User: Which surface of LAMTOR5, a subunit of the Ragulator complex, does this antibody Fv cover?

Target: METTLEQHLEDTMKNPSIVGVLCTDSQGLNLGCRGTLSDEHAGVISVLAQQAAKLTSDPTDIPVVCLESDSGNVMIQKHDGITVAVHKMAS

Starting Fv: VH: EVQLVQSGAEVKKPGSSVKVSCKASGYSFTRTFHHWVRQAPGQSLEWIGYIFPRKDAIDYNQKFKNRATLTVDNPTNTAYMELSSLRSEDTAFYYCVNPGPRHHYWGQGTLVTVSS VL: DIQLTQSPSTLSASVGDRVTITCRASESLSEFGKNYLTWFQQKPGKAPKLLMYAADQLGSGVPSRFSGSGSGTEFTLTISSLQPDDFATYYCQQDYDAKWSFGQGTKVEVK

Predicted complex (target, then binder):
Amino acid sequence: METTLEQHLEDTMKNPSIVGVLCTDSQGLNLGCRGTLSDEHAGVISVLAQQAAKLTSDPTDIPVVCLESDSGNVMIQKHDGITVAVHKMAS
Amino acid sequence: EVQLVQSGAEVKKPGSSVKVSCKASGYSFTRTFHHWVRQAPGQSLEWIGYIFPRKDAIDYNQKFKNRATLTVDNPTNTAYMELSSLRSEDTAFYYCVNPGPRHHYWGQGTLVTVSS
Amino acid sequence: DIQLTQSPSTLSASVGDRVTITCRASESLSEFGKNYLTWFQQKPGKAPKLLMYAADQLGSGVPSRFSGSGSGTEFTLTISSLQPDDFATYYCQQDYDAKWSFGQGTKVEVK
Repeated sequence: METTLEQHLEDTMKNPSIVGVLCTDSQGLNLGCRGTLSDEHAGVISVLAQQAAKLTSDPTDIPVVCLESDSGNVMIQKHDGITVAVHKMAS
Repeated sequence: EVQLVQSGAEVKKPGSSVKVSCKASGYSFTRTFHHWVRQAPGQSLEWIGYIFPRKDAIDYNQKFKNRATLTVDNPTNTAYMELSSLRSEDTAFYYCVNPGPRHHYWGQGTLVTVSS
Repeated sequence: DIQLTQSPSTLSASVGDRVTITCRASESLSEFGKNYLTWFQQKPGKAPKLLMYAADQLGSGVPSRFSGSGSGTEFTLTISSLQPDDFATYYCQQDYDAKWSFGQGTKVEVK
């Protein structure tokens, strides 16, 4: 078990506005999650990040995918082969 | 549609306490931050604190930390703000405020007047 | 705790003027490409009205003469051509942190 990743997930969840967090690798494998984001979301989140990257003309310009709803925002970004999703409530 | 309905105006004596209620409808009460903000006549907006039932999170502006108490009653979708040891400078409109993704929902305001 | 400082505190202007109000934050309000700064308009005897959210997005029913810009720690509200209805007090507010902060307000008054 990677104590560094688990600690980062716990630290992220200490923000009262954050109700879920998930990290996935480039293959969509769940590396760790907390709260409203769970194992069942890993594949979809990875696919969303991958498909969004196809919409930019500059491969070094990594987009942020933001899903806005009445249940808050899910913000997804790929960084260094890791995709991070954060579910943040309006606070 | 989101609606916040506050209790009516109060007239209080110095040294007493006031408890303002805010009944919410049209959304998930426990998944929403419940903020309290006040404004004395002719003064700036002043944040008092929040309560977030989902995570049992509460926090206060340092100015009010020893006098304000925020609570909720989840079955009735009602948030409460209690302010103790009232002084004349606590005379203000008190608002409950719920943030939304594109809009903040404000109660109608409750005037609390502190006078002898 | 995040401090917000508005400038100017008071601004005298005439109808038709371009008005600019600045809000500075003690810490960055930006994350995941979003800016967590809200602008309110308030007229005497009325509750505050949401004007802008996410620094640059117009609130519902807000005229297009209002615009917002900025990121990180510095944000600007602009009224391109001041109208009589725009004489009011304007507040910035951060919602990056659930511990809200308000700027002290900027009163826009008739010259």

Expert: It covers a stretch of strands and adjoining loops, including the target's C-terminus. I label binder residues HC or LC, for heavy or light chain, numbered sequentially along each; all other residues are the target's.

HC Phe33 lies against Pro16, Ser17 and the terminal Ser91, while HC Lys55 hydrogen bonds to the backbone of Met13, Asn15 and Ile18. HC Arg102 and LC Lys34 form salt bridges with Glu68, and LC Phe32 rests on Val64, Met75, Gln77 and Val86. Every structure and outcome here comes from computation, with nothing measured in an assay.

User: What do HC phenylalanine 33 to tryptophan, LC tyrosine 96 to arginine and LC alanine 98 to threonine together do to the strength of the complex?

Expert: They are predicted to weaken it greatly. HC Trp33 keeps the phenylalanine's partners and LC Thr98 settles against Pro16, but LC Arg96 loses the backbone hydrogen bond to Lys88. A positive charge near that lysine or extra bulk near Pro16 could be responsible.

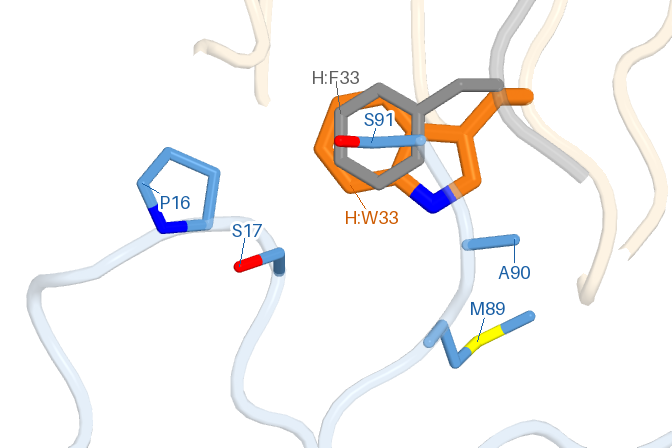
HC phenylalanine 33 to tryptophan, old side chain gray and new orange, with target Pro16, Ser17 and Ser91 in blue. The close-ups each come from a single predicted structure, whose polar contacts are dashed; the text follows the consensus of the predictions, so the two can differ.

User: What consequence does HC phenylalanine 33 to asparagine have for binding?

Expert: Predicted binding becomes weaker. Asparagine hydrogen bonds to the Ala90 and Ser91 backbone but gives up packing on Pro16 and Ser17, and HC Lys55 loses its bonds to Met13 and Asn15. New polar contacts apparently cannot replace a ring against the proline.

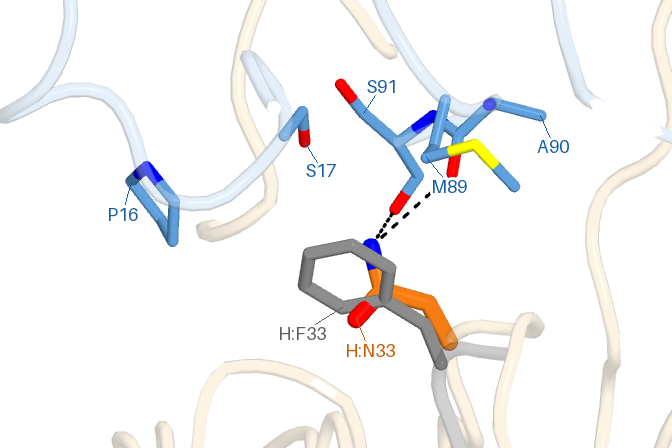
HC phenylalanine 33 to asparagine, near Pro16, Ala90 and Ser91.

User: What's the verdict on LC aspartate 97 to asparagine?

Expert: Indifferent, with no real change predicted. Both side chains only graze the target around Ser91, so the charge seems to matter little.

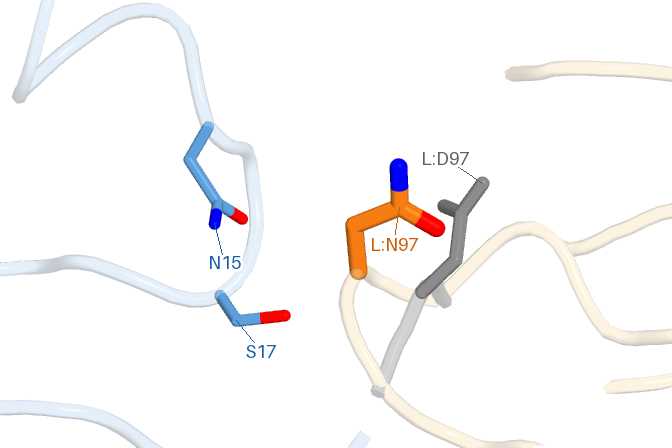
LC aspartate 97 to asparagine, with Asn15 and Ser17.

User: What does HC arginine 54 to leucine do to the complex?

Expert: It strengthens it in the prediction, and this design becomes the parent sequence. Arginine packs against Val19, whereas leucine hardly reaches it, so the contacts don't explain the gain. Removing a flexible, charged side chain from beside a hydrophobic residue may help.

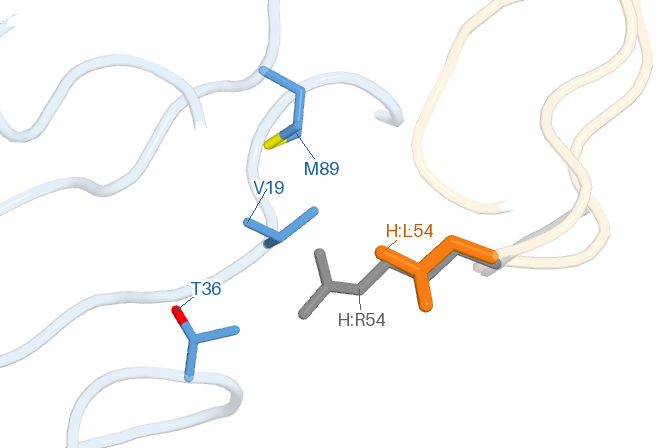
HC arginine 54 to leucine, near Val19, Thr36 and Met89.

User: What follows from LC phenylalanine 32 to leucine?

Expert: Predicted binding is essentially unchanged. Leucine holds Val64 and Met75 but lets go of Gln77 and Val86, so a smaller hydrophobe seems sufficient. The salt bridge from HC Arg102 to Glu68 also disappears without evident cost.

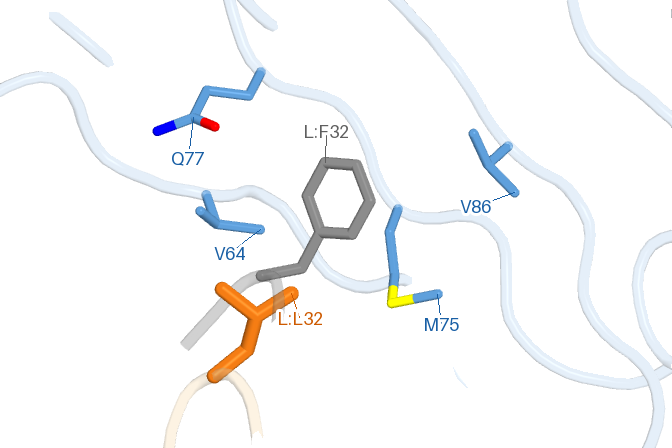
LC phenylalanine 32 to leucine, facing Val64, Met75, Gln77 and Val86.

User: What's the verdict on HC glycine 100 to threonine with HC proline 101 to threonine?

Expert: Favorable: modelled binding is stronger, and both substitutions join the parent sequence. The old residues of this CDR-H3 loop scarcely meet the target. Now HC Thr100 hydrogen bonds to Asp70, while HC Thr101 packs on Glu68 and Asp70 and bonds to the backbone of Ser69, Asp70 and Gly72. HC Arg102 and HC His103 also gain bonds to Asp70.

Threonine offers a hydroxyl and, unlike proline, a backbone NH, which plausibly suits this polar turn. The pair shares the credit.

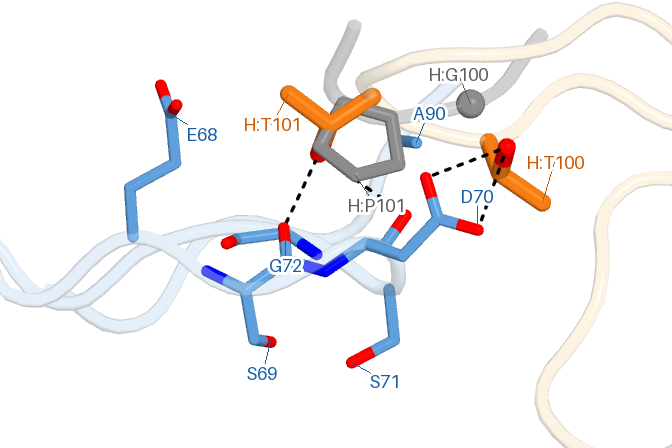
HC glycine 100 to threonine and HC proline 101 to threonine, beside Glu68, Ser69, Asp70 and Gly72.

User: What do HC phenylalanine 52 to valine, HC threonine 101 to glutamine and LC aspartate 95 to threonine do to the complex?

Expert: They are expected to weaken it. HC Gln101 keeps the backbone-to-backbone bond with Asp70 but loses threonine's other hydrogen bonds, perhaps because it is too long. HC Val52 trades Val19 for Met89, LC Thr95 remains marginal, and HC Lys55 loses its bond to Asn15. No single cause is isolated.

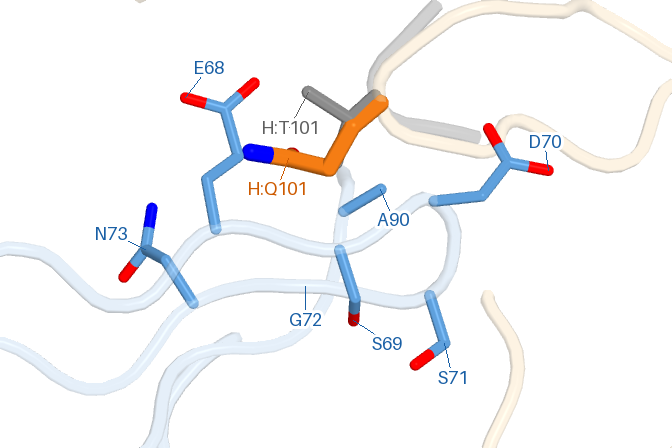
HC threonine 101 to glutamine, near Ser69, Asp70, Gly72 and Ala90.

User: How does binding respond to HC phenylalanine 33 to threonine, HC lysine 55 to aspartate and HC proline 99 to threonine?

Expert: It is predicted to become much weaker. The model cannot place this design reliably, so its contacts are unknown. The substitutions remove the ring on Pro16, the proline against Ser91 and the lysine bonded to the Met13, Asn15 and Ile18 backbone. Aspartate cannot donate hydrogen bonds to carbonyls as lysine does, which may contribute.

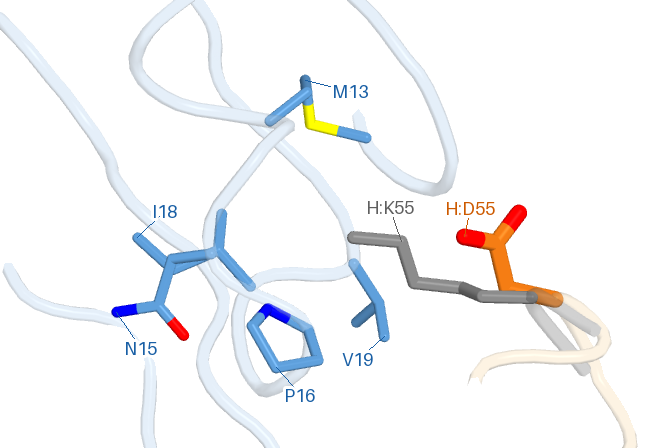
HC lysine 55 to aspartate, laid onto the parent's pose near Met13, Asn15 and Ile18.

User: What's the verdict on HC arginine 31 to threonine with HC tyrosine 50 to tryptophan?

Expert: Neutral, as predicted binding hardly moves. HC position 31 only brushes Met89 either way, and HC Trp50 covers Pro16 as the tyrosine does. Either ring seems to serve.

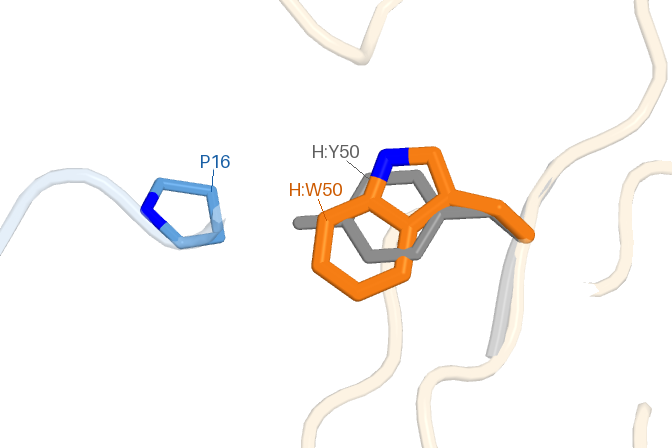
HC tyrosine 50 to tryptophan, against Pro16.

User: What does LC glycine 59 to alanine do to the complex?

Expert: Nothing notable is predicted. Neither residue makes lasting contact with the target, and a new contact between HC Phe52 and Met89 brings no evident benefit.

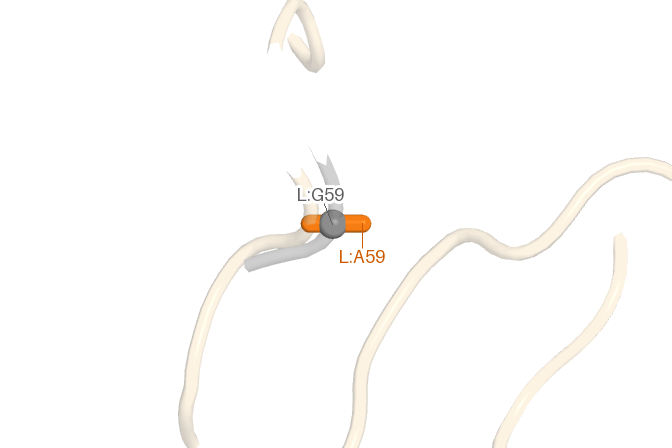
LC glycine 59 to alanine, with no target residue close enough to draw.

User: What consequence do HC phenylalanine 33 to lysine, HC threonine 101 to serine and LC tyrosine 36 to tryptophan have?

Expert: Computed binding becomes weaker. HC Lys33 bonds to Ser17 and the Ala90 backbone but leaves Pro16. HC Ser101 keeps the Ser69 bond and adds one to Asn73, yet loses Asp70 and Gly72, and HC Thr100 releases Asp70 too. These losses seem to outweigh the new packing of LC Trp36 on Met75 and Lys88.

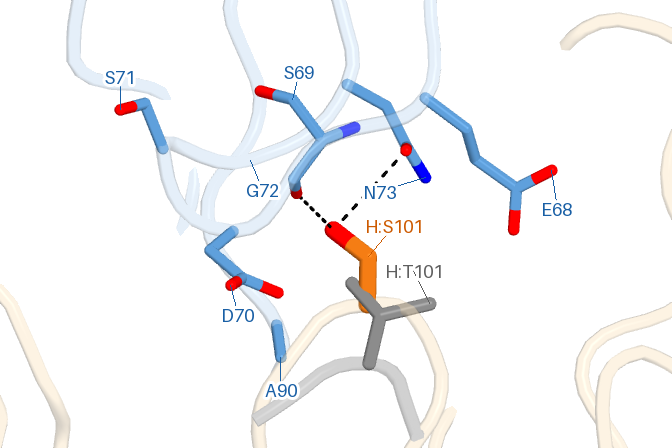
HC threonine 101 to serine, near Glu68, Ser69, Asp70 and Asn73.

User: What's the verdict on HC phenylalanine 52 to asparagine with HC threonine 100 to glycine?

Expert: Unfavorable, with weaker binding predicted. HC Asn52 leaves Val19 for Met89 and a bond to the Pro16 backbone. Glycine removes the threonine's hold on Asp70, and HC His103 loses its bond there, although HC Tyr105 gains one. Either substitution could account for the decline.

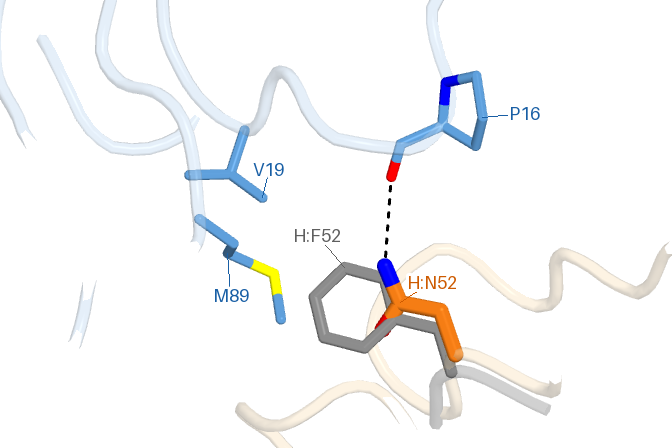
HC phenylalanine 52 to asparagine, near Pro16, Val19 and Met89.

User: What do HC phenylalanine 33 to tryptophan and LC aspartate 95 to threonine do to the complex?

Expert: They weaken it sharply in the prediction. Both new residues pack on Ser91, but HC Trp33 is off Pro16 and Ser17, HC Tyr50 leaves Pro16, and LC Lys34 loses its salt bridge to Glu68. The binder appears to shift toward Thr36. Both designs with this tryptophan fare very poorly, suggesting it is too bulky, though neither tests it alone.

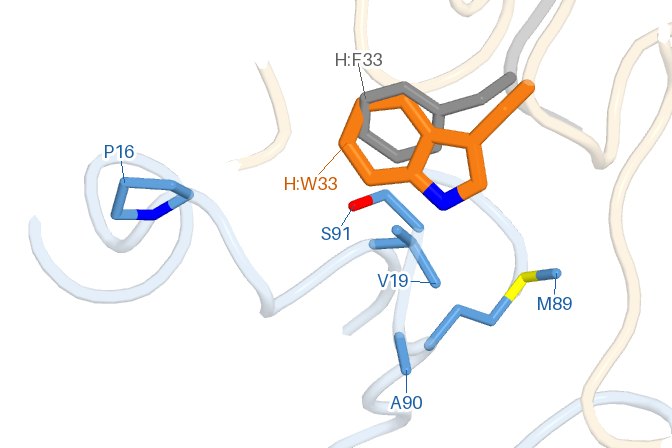
HC phenylalanine 33 to tryptophan, with the old binder laid onto the new pose, near Pro16 and Ser91.

User: What follows from HC phenylalanine 33 to glutamine, HC tyrosine 50 to isoleucine and LC lysine 34 to isoleucine?

Expert: Predicted binding becomes far weaker, and no trustworthy arrangement of the complex emerges. The design removes two rings from Pro16 and a positive charge from beside Glu68, so it may undermine two parts of the interface at once.

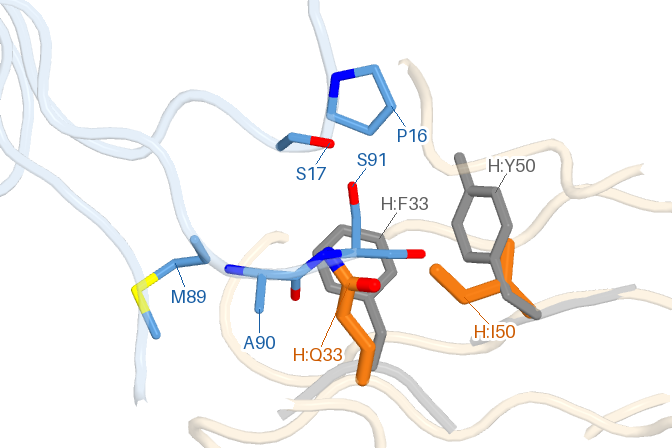
HC phenylalanine 33 to glutamine and HC tyrosine 50 to isoleucine, laid onto the parent's pose near Pro16, Ser17 and Ser91.

User: What's the verdict on HC tyrosine 105 to phenylalanine?

Expert: No real change is predicted. The tyrosine only skims Asp70, and phenylalanine makes no stable contact. The salt bridge between HC Arg102 and Glu68 again drops out at no clear cost.

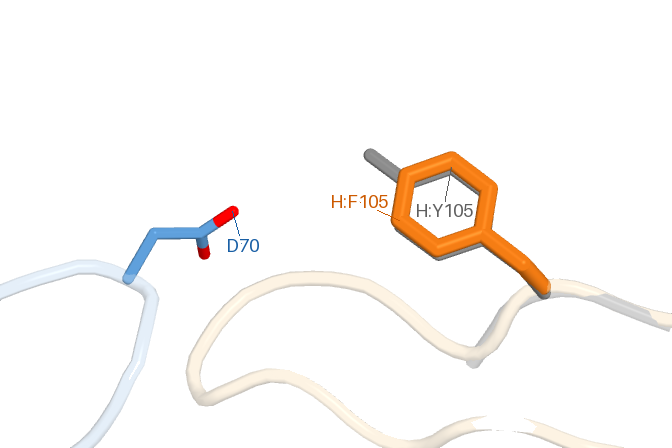
HC tyrosine 105 to phenylalanine, near Asp70.

User: What does LC phenylalanine 32 to tryptophan do to the complex?

Expert: Nothing notable, according to the model. In the current parent sequence, phenylalanine covers Val64 and Met75, and tryptophan extends to Ile76 and Val86. The patch seems to accept hydrophobes of different sizes without rewarding extra coverage.

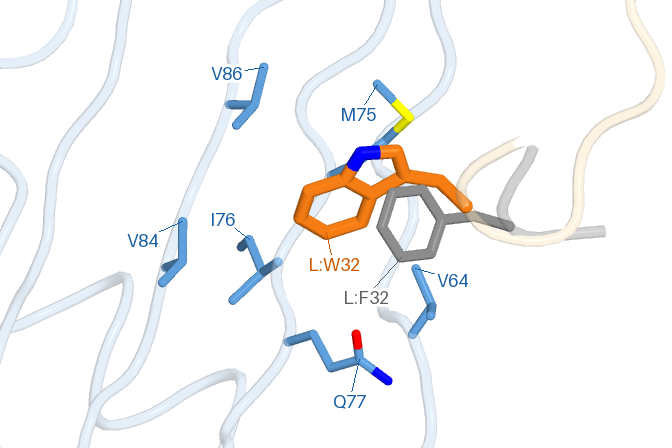
LC phenylalanine 32 to tryptophan, over Val64, Met75, Ile76 and Val86.

User: What consequence do HC threonine 101 to tyrosine, HC arginine 102 to histidine and LC tryptophan 100 to asparagine have?

Expert: Binding is expected to become weaker. HC Tyr101 packs on Asn73 but keeps only the backbone-to-backbone bond with Asp70. HC His102 lacks the Glu68 salt bridge, and LC Asn100 still bonds to Ser91 without packing on it. Since that salt bridge seems dispensable, the other losses are likelier causes.

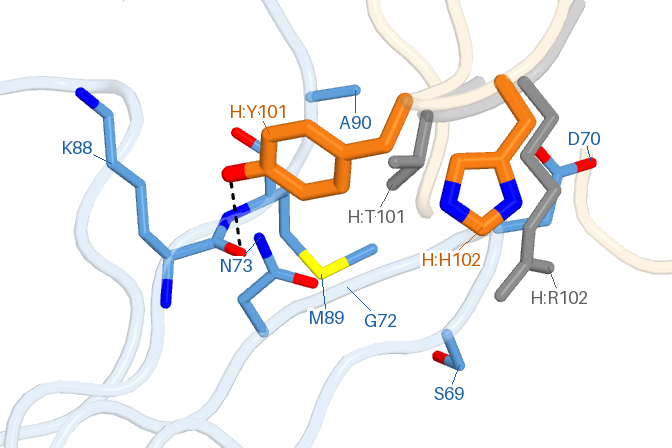
HC threonine 101 to tyrosine and HC arginine 102 to histidine, near Ser69, Asp70, Gly72 and Asn73.

User: What's the verdict on HC arginine 31 to glutamate, LC phenylalanine 32 to tryptophan and LC glycine 33 to lysine?

Expert: Favorable: predicted binding is stronger, and all three enter the parent sequence. Where glycine has no lasting contact, LC Lys33 forms a salt bridge with Asp61, bonds to the Ile62 backbone and packs on Val64. LC Trp32 spreads from Val64 and Met75 onto Ile76, Gln77, Val84 and Val86, while HC Glu31 stays peripheral.

Tryptophan alone is neutral, so the lysine is a plausible source of the gain, but the glutamate or the combination could also matter.

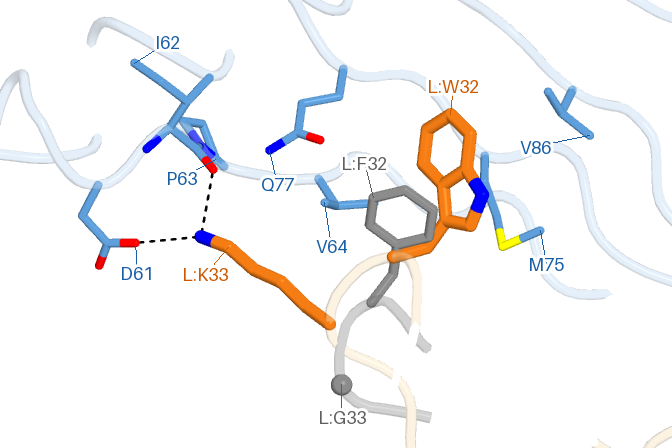
LC phenylalanine 32 to tryptophan and LC glycine 33 to lysine, with Asp61, Ile62, Val64, Met75 and Val86.

User: Which design is best overall?

Expert: That last one, which is predicted to bind far better than the start, with a confidently modelled interface. It carries HC Glu31, HC Leu54, HC Thr100, HC Thr101, LC Trp32 and LC Lys33.

Final Fv: VH: EVQLVQSGAEVKKPGSSVKVSCKASGYSFTETFHHWVRQAPGQSLEWIGYIFPLKDAIDYNQKFKNRATLTVDNPTNTAYMELSSLRSEDTAFYYCVNPTTRHHYWGQGTLVTVSS VL: DIQLTQSPSTLSASVGDRVTITCRASESLSEWKKNYLTWFQQKPGKAPKLLMYAADQLGSGVPSRFSGSGSGTEFTLTISSLQPDDFATYYCQQDYDAKWSFGQGTKVEVK

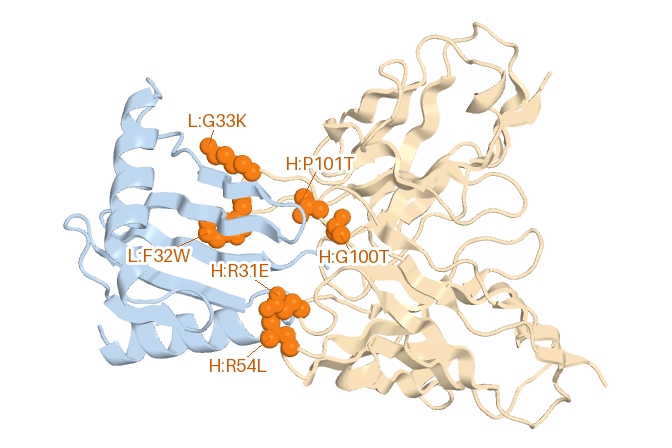
The whole final complex, target pale blue and binder pale orange, with side chains that differ from the start as orange spheres.

User: What does this target want from a binder?

Expert: Around Pro16 and Ser91, the predictions favor phenylalanine at HC 33 and an aromatic ring at HC 50. The best design also keeps HC Phe52 on Val19, HC Lys55 on the nearby backbone, HC Pro99 and LC Trp100 on Ser91, and LC Tyr96 by Lys88, though these are only changed in combinations. Leucine is preferred to arginine at HC 54.

At the Asp70 turn, they favor threonines at HC 100 and 101, which offer short-range hydrogen bonds. The Val64 and Met75 patch takes leucine, phenylalanine or tryptophan at LC 32, and lysines at LC 33 and 34 complement Asp61 and Glu68.

The predictions argue against polar residues, and probably tryptophan, at HC 33, and against giving up the hydrogen bonds around Asp70 for packing elsewhere. Every design that replaces HC Phe33 or HC Thr101 is predicted to bind more weakly, even when it gains new contacts.